# Fitting a minibinder to a Streptomyces endonuclease domain-containing protein

How can a small protein cover a greasy patch while satisfying the charges around it? That is the problem posed by this site on an endonuclease domain-containing protein from Streptomyces, where leucines, valines and prolines lie among arginines and glutamates. Burying nonpolar surface is generally favorable, but charged groups pay for losing their water unless they find a partner.

The target sequence: MTPPARTVADLIRRGPREEAVVAADSALSRRVVGGVRRPALVHPDELGTELAARRPGAPRARRWLGLTDPAAGSPAETLARLHMHDAGLHPESQPLPHTPDGRGIRPDFLFRAAGLVVEIEGHPFHGTREAHERDTRRFNALPDCPGVRRVLRFTATEVFHRPVAVIATIRATLGRLGEAGT

The starting design, a 65-residue minibinder: MSKKKKYREKFLYYLQKIFDLAIDIIEDPKSKNYKKFKKFVDKYLEDNGSKKGIKYFKKFLKELK

Co-folded model of the target and the binder:
Amino acid sequence: MTPPARTVADLIRRGPREEAVVAADSALSRRVVGGVRRPALVHPDELGTELAARRPGAPRARRWLGLTDPAAGSPAETLARLHMHDAGLHPESQPLPHTPDGRGIRPDFLFRAAGLVVEIEGHPFHGTREAHERDTRRFNALPDCPGVRRVLRFTATEVFHRPVAVIATIRATLGRLGEAGT
Amino acid sequence: MSKKKKYREKFLYYLQKIFDLAIDIIEDPKSKNYKKFKKFVDKYLEDNGSKKGIKYFKKFLKELK
């Protein structure tokens, strides 16, 4: 086996936490790219073995591995998840609501009780015209899903550089939806 | 600093793309995939000027072979 797991483990040990968890999610992800489900770059067991070794940063890296979610499709999604986690917010990260016509749509995050979807717009650096058009269709279809009352969309840049404002917007929106529901 | 934050953002997106290209090499180790990987790493280094990054990702590519 070609062992990229050592290189990935080195990145995780280096930190800081946010970069380590993004690297781990990216390496463990079986995300869909161009309509094709990709294999993970490394297996969780391989990372576990590499992080068991006594090296600088290994204990914290093992704790950070507990924060990973291979369902994340981008660095900004991982970072948004961590920001929400630090704020005590716990959306579903792999929901599959359906439109009335039976089409499944997988939003990035769902606060199911409130009916709030949070979407992280694809980063322009990696974006293609096809990816942008697909994101637009998903955004337009989400309000058709039963139980979805509001959709918020943030850019990757907002997640990276204005996390406090992102969280504040989510909290305020959850507050308004809770008031409206009562 | 805003420049350092933009560098971190770009680095993480480059890293994800580098991982995607590494998967391509593992699944189909043809010279075309190695060339795509090298071309992308070279672009990253031109954009960011990191000599450490060059050595690190070249070592990564050798470990995939």

All structures and outcomes here are computed, and none has been checked by experiment. The binder starts with its first helix lying along the site and its third helix beside the target's Pro4, Thr7 and Leu11. At each step, a script makes substitutions in the current lead, the best binder so far, and the variant is compared with that lead.

## What comes of lysine 5 to arginine and glutamate 63 to isoleucine?

The predicted effect is negative, so the starting design stays. Arg5, like the lysine, only grazes the target's His161. In the third helix, Glu63 donates no packing to speak of but hydrogen-bonds to the target's Thr7. Isoleucine cannot make that bond, which is the likelier cost.

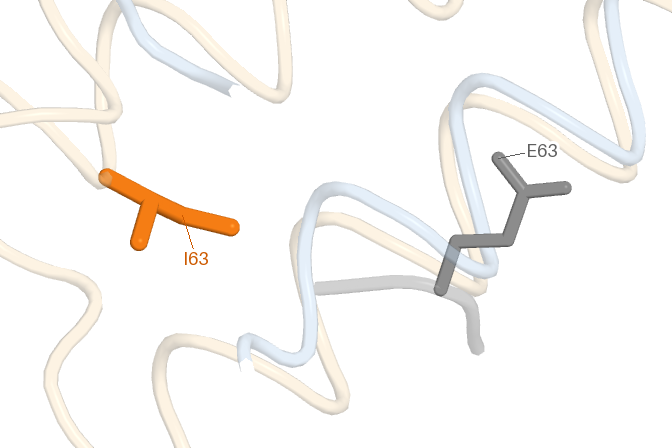
Glutamate 63 to isoleucine, with the old binder overlaid on the new pose and no target residue near enough to draw; close-ups show old side chains in gray, new ones in orange and target residues in blue. Only one of the repeated predictions is pictured each time, with dashes for its possible hydrogen bonds; a bond that most other predictions lack is treated as absent in the text.

## How do tyrosine 14 to isoleucine and phenylalanine 60 to isoleucine fare?

Predicted affinity is lower, and neither is kept. Position 14 has no steady target contact either way. Phe60 rests on the target's Pro4 and Thr7, whereas Ile60 reaches only Thr7. Losing the proline may matter, as may the binder's Asp20 losing a backbone hydrogen bond with the target's Arg38.

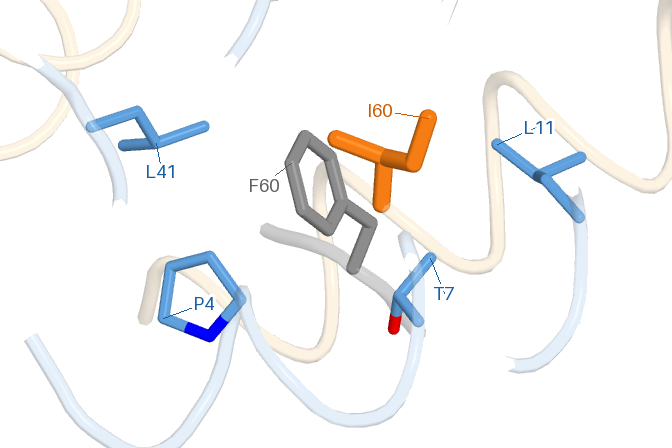
Phenylalanine 60 to isoleucine, near the target's Pro4, Thr7, Leu11 and Leu41.

## What about aspartate 20 to methionine and isoleucine 23 to leucine?

This step has a negative predicted effect and is dropped. Met20 lies against the target's Arg31 and Val33 but cannot reproduce the aspartate's salt bridge to Arg31. Leu23 leaves the target's Pro39 and Leu41, where isoleucine nestles, and merely brushes Arg38. Either the lost charge or the altered shape could be responsible.

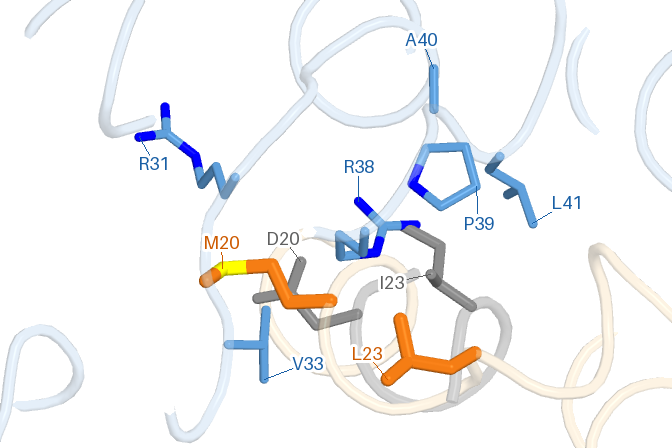
Isoleucine 23 to leucine and aspartate 20 to methionine, beside the target's Arg31, Val33, Arg38, Pro39 and Leu41.

## What follows from glutamate 9 to methionine and aspartate 20 to asparagine?

Predicted affinity comes out lower, leaving the current lead in place. Met9 packs against the target's Ala156 and Phe160 but gives up the glutamate's hydrogen bonds to His123 and His161. Asn20 hydrogen-bonds to the target's Arg31 in place of a salt bridge. Both substitutions remove an acid with polar partners, a plausible source of the loss.

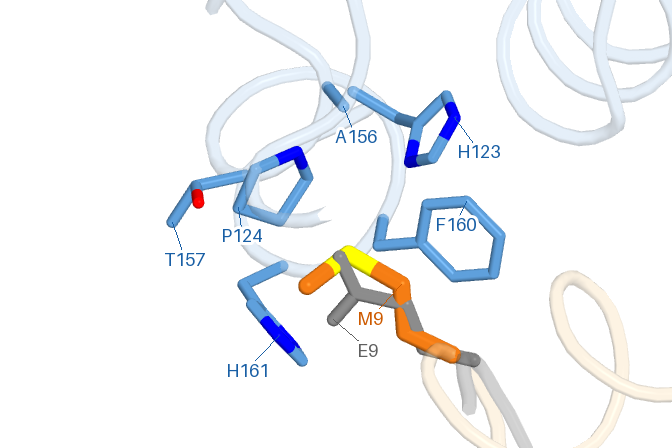
Glutamate 9 to methionine, with the target's His123, Ala156, Phe160 and His161.

## How do lysine 5 to glutamate and arginine 8 to methionine play out?

The predicted effect is positive, and both carry forward. Glu5 stays at the fringe of the target's His161. Met8 keeps the arginine's packing against the target's Glu19 without its salt bridge, while the binder's Phe11 also settles onto Glu19. The contacts offer no clear explanation, though making a lysine-rich binder less positive may suit a site with several arginines.

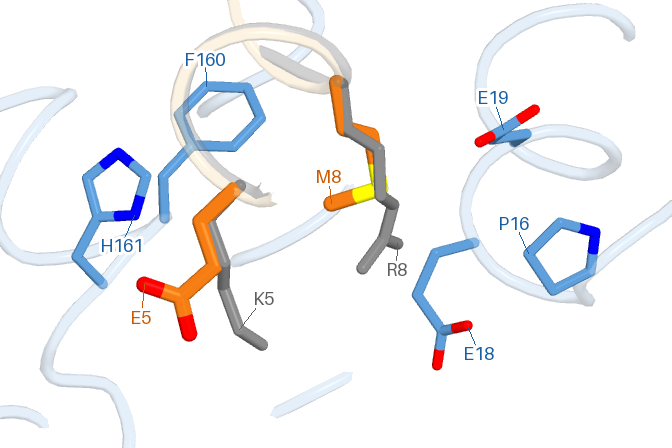
Arginine 8 to methionine and lysine 5 to glutamate, near the target's Glu18, Glu19, Phe160 and His161.

## What happens with leucine 12 to phenylalanine and phenylalanine 60 to leucine?

Predicted affinity is higher, making this the current lead. Phe12 keeps the leucine's contacts with the target's Glu19, Val22, Pro75 and Phe160 and extends to Leu79, perhaps filling this mostly nonpolar pocket better. Leu60 holds on to the target's Pro4 but releases Thr7, Val8 and Leu41, which Phe60 touches in the previous lead. The binder's Asp20 also gains a salt bridge to the target's Arg38, so the credit cannot be assigned to one change.

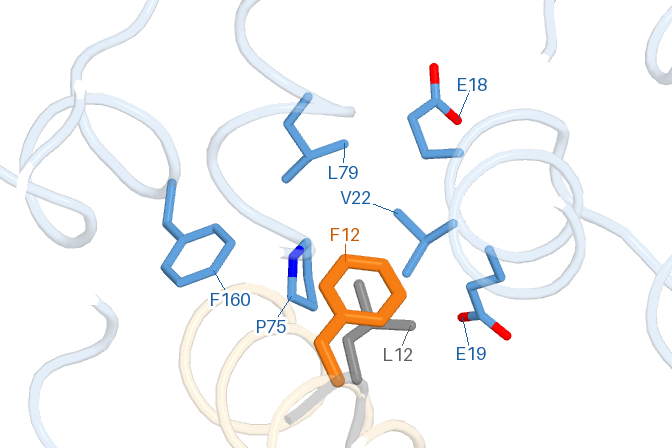
Leucine 12 to phenylalanine, among the target's Glu19, Val22, Pro75, Leu79 and Phe160.

## Where do methionine 8 to arginine and aspartate 20 to glutamate take the design?

Predicted affinity is much lower, and the variant is set aside. Met8 by now only skims the target's Leu79, and Arg8 instead pairs with the target's Glu18. The longer Glu20 keeps the salt bridge to the target's Arg31 but loses the aspartate's links to Arg38. The whole binder shifts, and its Phe12 leaves the target's Leu79, suggesting that a new salt bridge is poor compensation for disturbed packing.

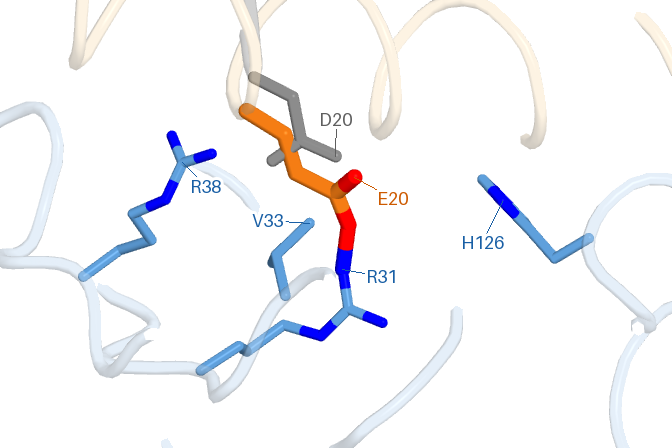
Aspartate 20 to glutamate, with the target's Arg31, Val33 and Arg38.

## What results from asparagine 48 to glycine and glycine 53 to asparagine?

Here the predicted effect is positive, and both join the current lead. Loop position 48 makes no lasting target contact before or after. Asn53, in the third helix, hydrogen-bonds to the target's Arg14 where glycine offers nothing, and the binder's Tyr7 gains a hydrogen bond to the target's Glu19. These bonds may explain the gain, although glycine could also help the loop turn.

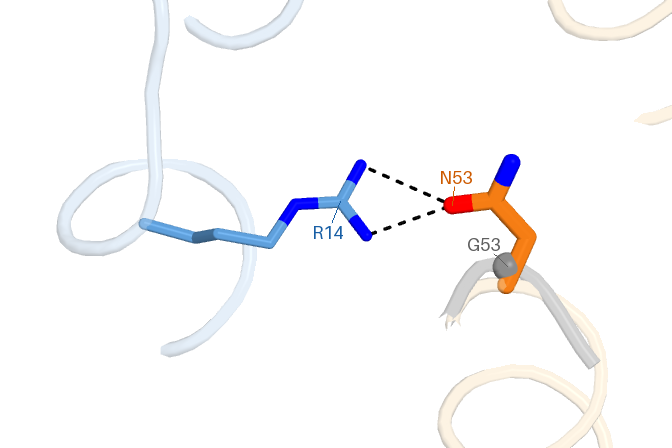
Glycine 53 to asparagine, beside the target's Arg14.

## How does the binder take aspartate 20 to glutamate and lysine 52 to aspartate?

Predicted affinity ends up lower, so neither stays. Glu20 preserves the salt bridge to the target's Arg31, and Asp52, like the lysine, hardly reaches the target's Arg14. The direct contacts explain little, but the binder's Tyr7 loses its hold on the target's Glu19.

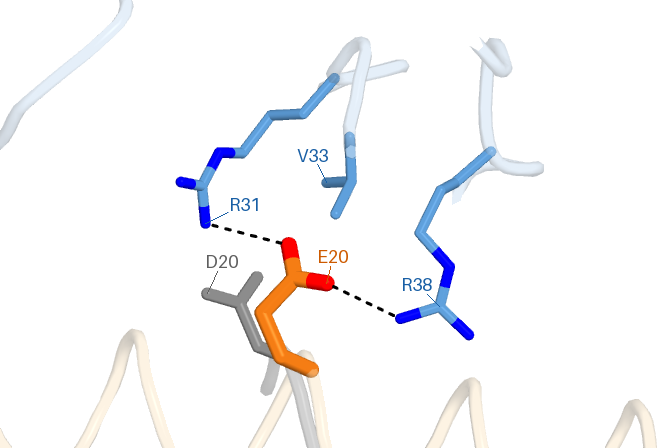
Aspartate 20 to glutamate, near the target's Arg31, Val33 and Arg38.

## What do alanine 22 to leucine and asparagine 53 to glutamine bring?

The predicted effect is strongly negative, and the current lead stands. Leu22 presses on the target's Leu41, which alanine only grazes. Gln53 hydrogen-bonds to the target's Glu19 instead of Arg14, while the binder's Tyr7 loses its own bond to Glu19. The longer amide may compete for that partner, or the leucine may crowd the interface.

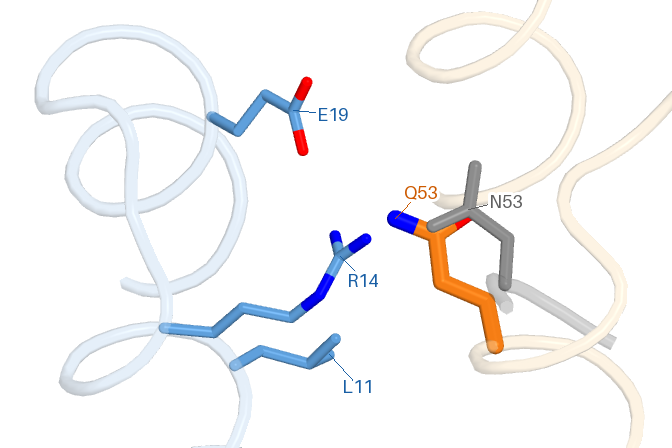
Asparagine 53 to glutamine, with the target's Leu11, Arg14 and Glu19.

## And alanine 22 to glycine with leucine 64 to methionine?

Predicted affinity is far lower, and both are discarded. Gly22 loses the alanine's light touch on the target's Leu41, while Met64 just reaches the target's Pro4 and Leu41 from a position previously out of contact. Glycine may loosen the first helix, which would fit the loss of hydrogen bonds from the binder's Glu5 and Tyr7.

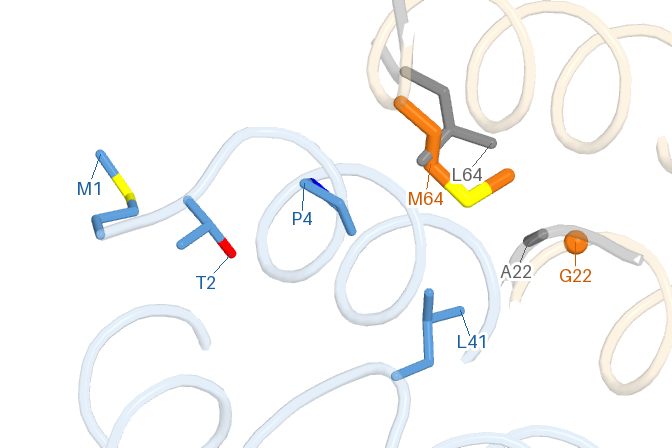
Leucine 64 to methionine and alanine 22 to glycine, near the target's Pro4 and Leu41.

## What is the effect of phenylalanine 12 to leucine and glutamate 63 to aspartate?

The predicted effect is about neutral, so the current lead is retained. Leu12 gives up the target's Leu79 but keeps the rest of the pocket. Asp63 preserves the hydrogen bond to the target's Thr7 and adds packing on Pro3 and Pro4. The changes may offset each other, or both may simply be tolerated.

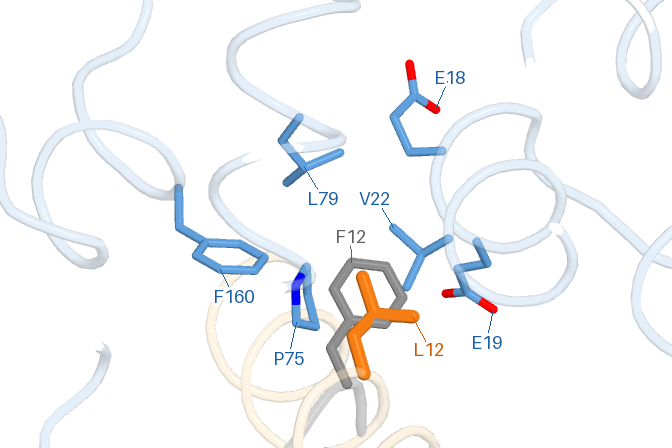
Phenylalanine 12 to leucine, among the target's Glu19, Val22, Pro75, Leu79 and Phe160.

## How do glutamine 16 to lysine and lysine 52 to proline turn out?

This step has a large negative predicted effect and is not kept. Gln16 lies against the target's Arg31 and hydrogen-bonds to the backbone of Gly73. Lys16 trades both for packing on the target's Pro75 and brings positive charge near that arginine. Pro52 contacts the target's Arg14 more fully than lysine does, but could strain the third helix.

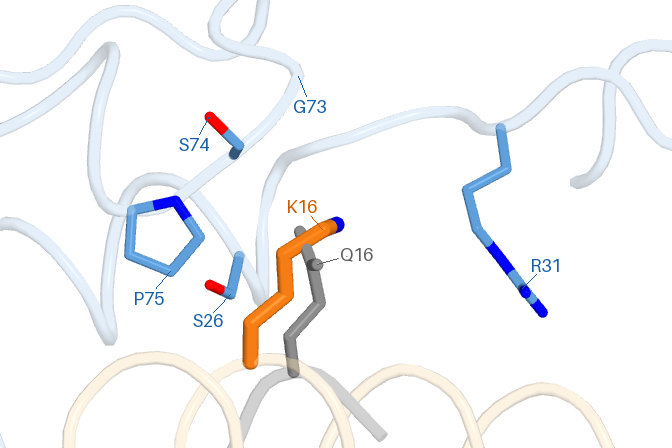
Glutamine 16 to lysine, with the target's Arg31, Gly73 and Pro75.

## What becomes of leucine 15 to lysine and lysine 59 to glycine?

Predicted affinity is far lower, and the variant is dropped. In the current lead, Leu15 sits on the target's Ala23 and Lys59 forms a salt bridge with the target's Asp10. The variant has no reliable modelled pose, so its contacts are unknown. Burying a charge at position 15 is a likely problem, and glycine may weaken the third helix too.

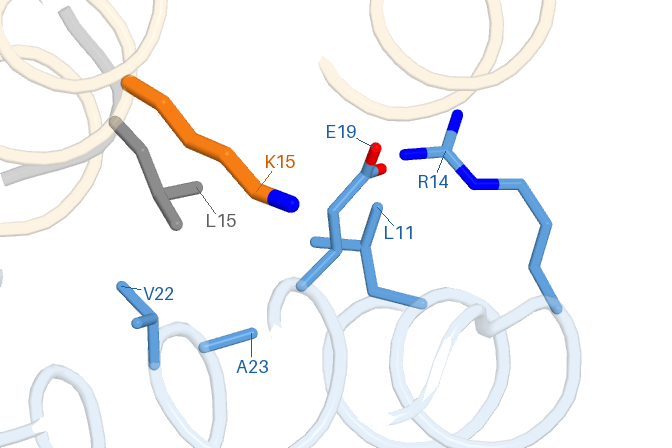
Leucine 15 to lysine, overlaid on the earlier design's pose near the target's Leu11, Val22 and Ala23.

## What do methionine 1 to phenylalanine and lysine 59 to serine do?

Predicted affinity is essentially unchanged, and the current lead remains. Phe1 loses the methionine's contact with the target's His161. Ser59 swaps the salt bridge to the target's Asp10 for a hydrogen bond to Thr7, and the binder's Glu63 gains contacts with the target's Pro4 and Arg6. This edge seems to accept alternative polar arrangements.

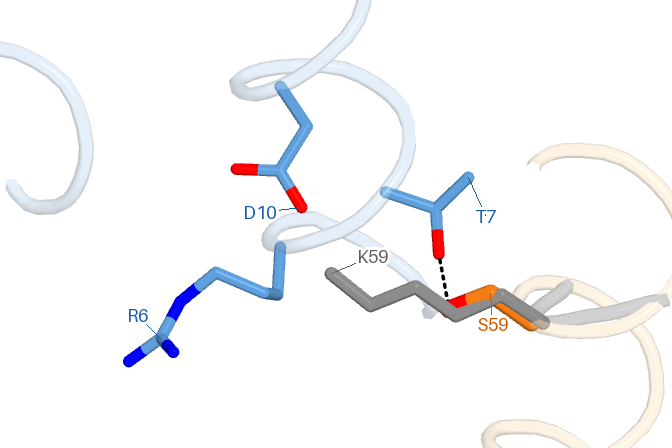
Lysine 59 to serine, beside the target's Arg6, Thr7 and Asp10.

## The design and its target

The best design overall carries Glu5, Met8, Phe12, Gly48, Asn53 and Leu60. Its interface is modelled with confidence, and its predicted affinity is much higher than at the start.

The final sequence: MSKKEKYMEKFFYYLQKIFDLAIDIIEDPKSKNYKKFKKFVDKYLEDGGSKKNIKYFKKLLKELK

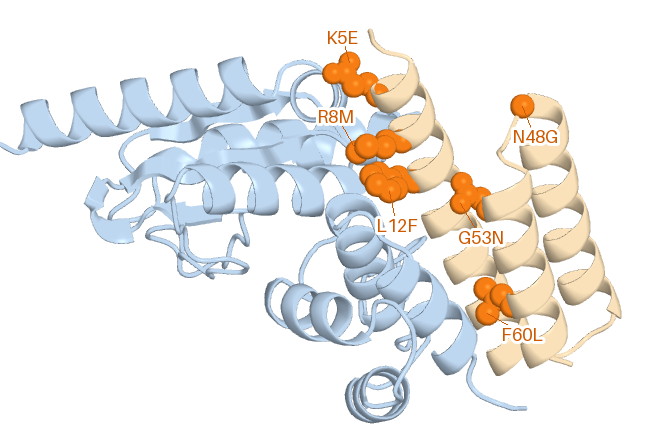
The final complex, with the target in pale blue, the binder in pale orange and side chains that differ from the start as orange spheres.

Because the substitutions come in pairs, preferences at single positions remain inferences. The predictions favor a nonpolar stripe along the binder's first helix: phenylalanine or leucine at 12 for the target's pocket around Val22, Pro75 and Phe160, Leu15 on the target's Ala23, and Ile23 on its Pro39 and Leu41. The binder's Phe19, never varied, covers the target's Val8, Ala23, Ala27 and Leu41.

Around that stripe, they favor well-placed polar groups. The binder's Glu5 and Glu9 meet the target's His161, Tyr7 meets Glu19, Gln16 meets the Gly73 backbone, and Asp20 meets Arg31, while binder acids at 24 and 27 pair with the target's Arg38. On the third helix, the binder's Asn53 bonds to the target's Arg14, Leu60 rests on its Pro4, and an acid at 63 bonds to its Thr7.

The predictions argue against lysine at binder positions 15 and 16, either enlarging or shrinking Ala22, and introducing glycine or proline into helices. Every variant that replaces the binder's Asp20 also loses predicted affinity, even when glutamate keeps the charge.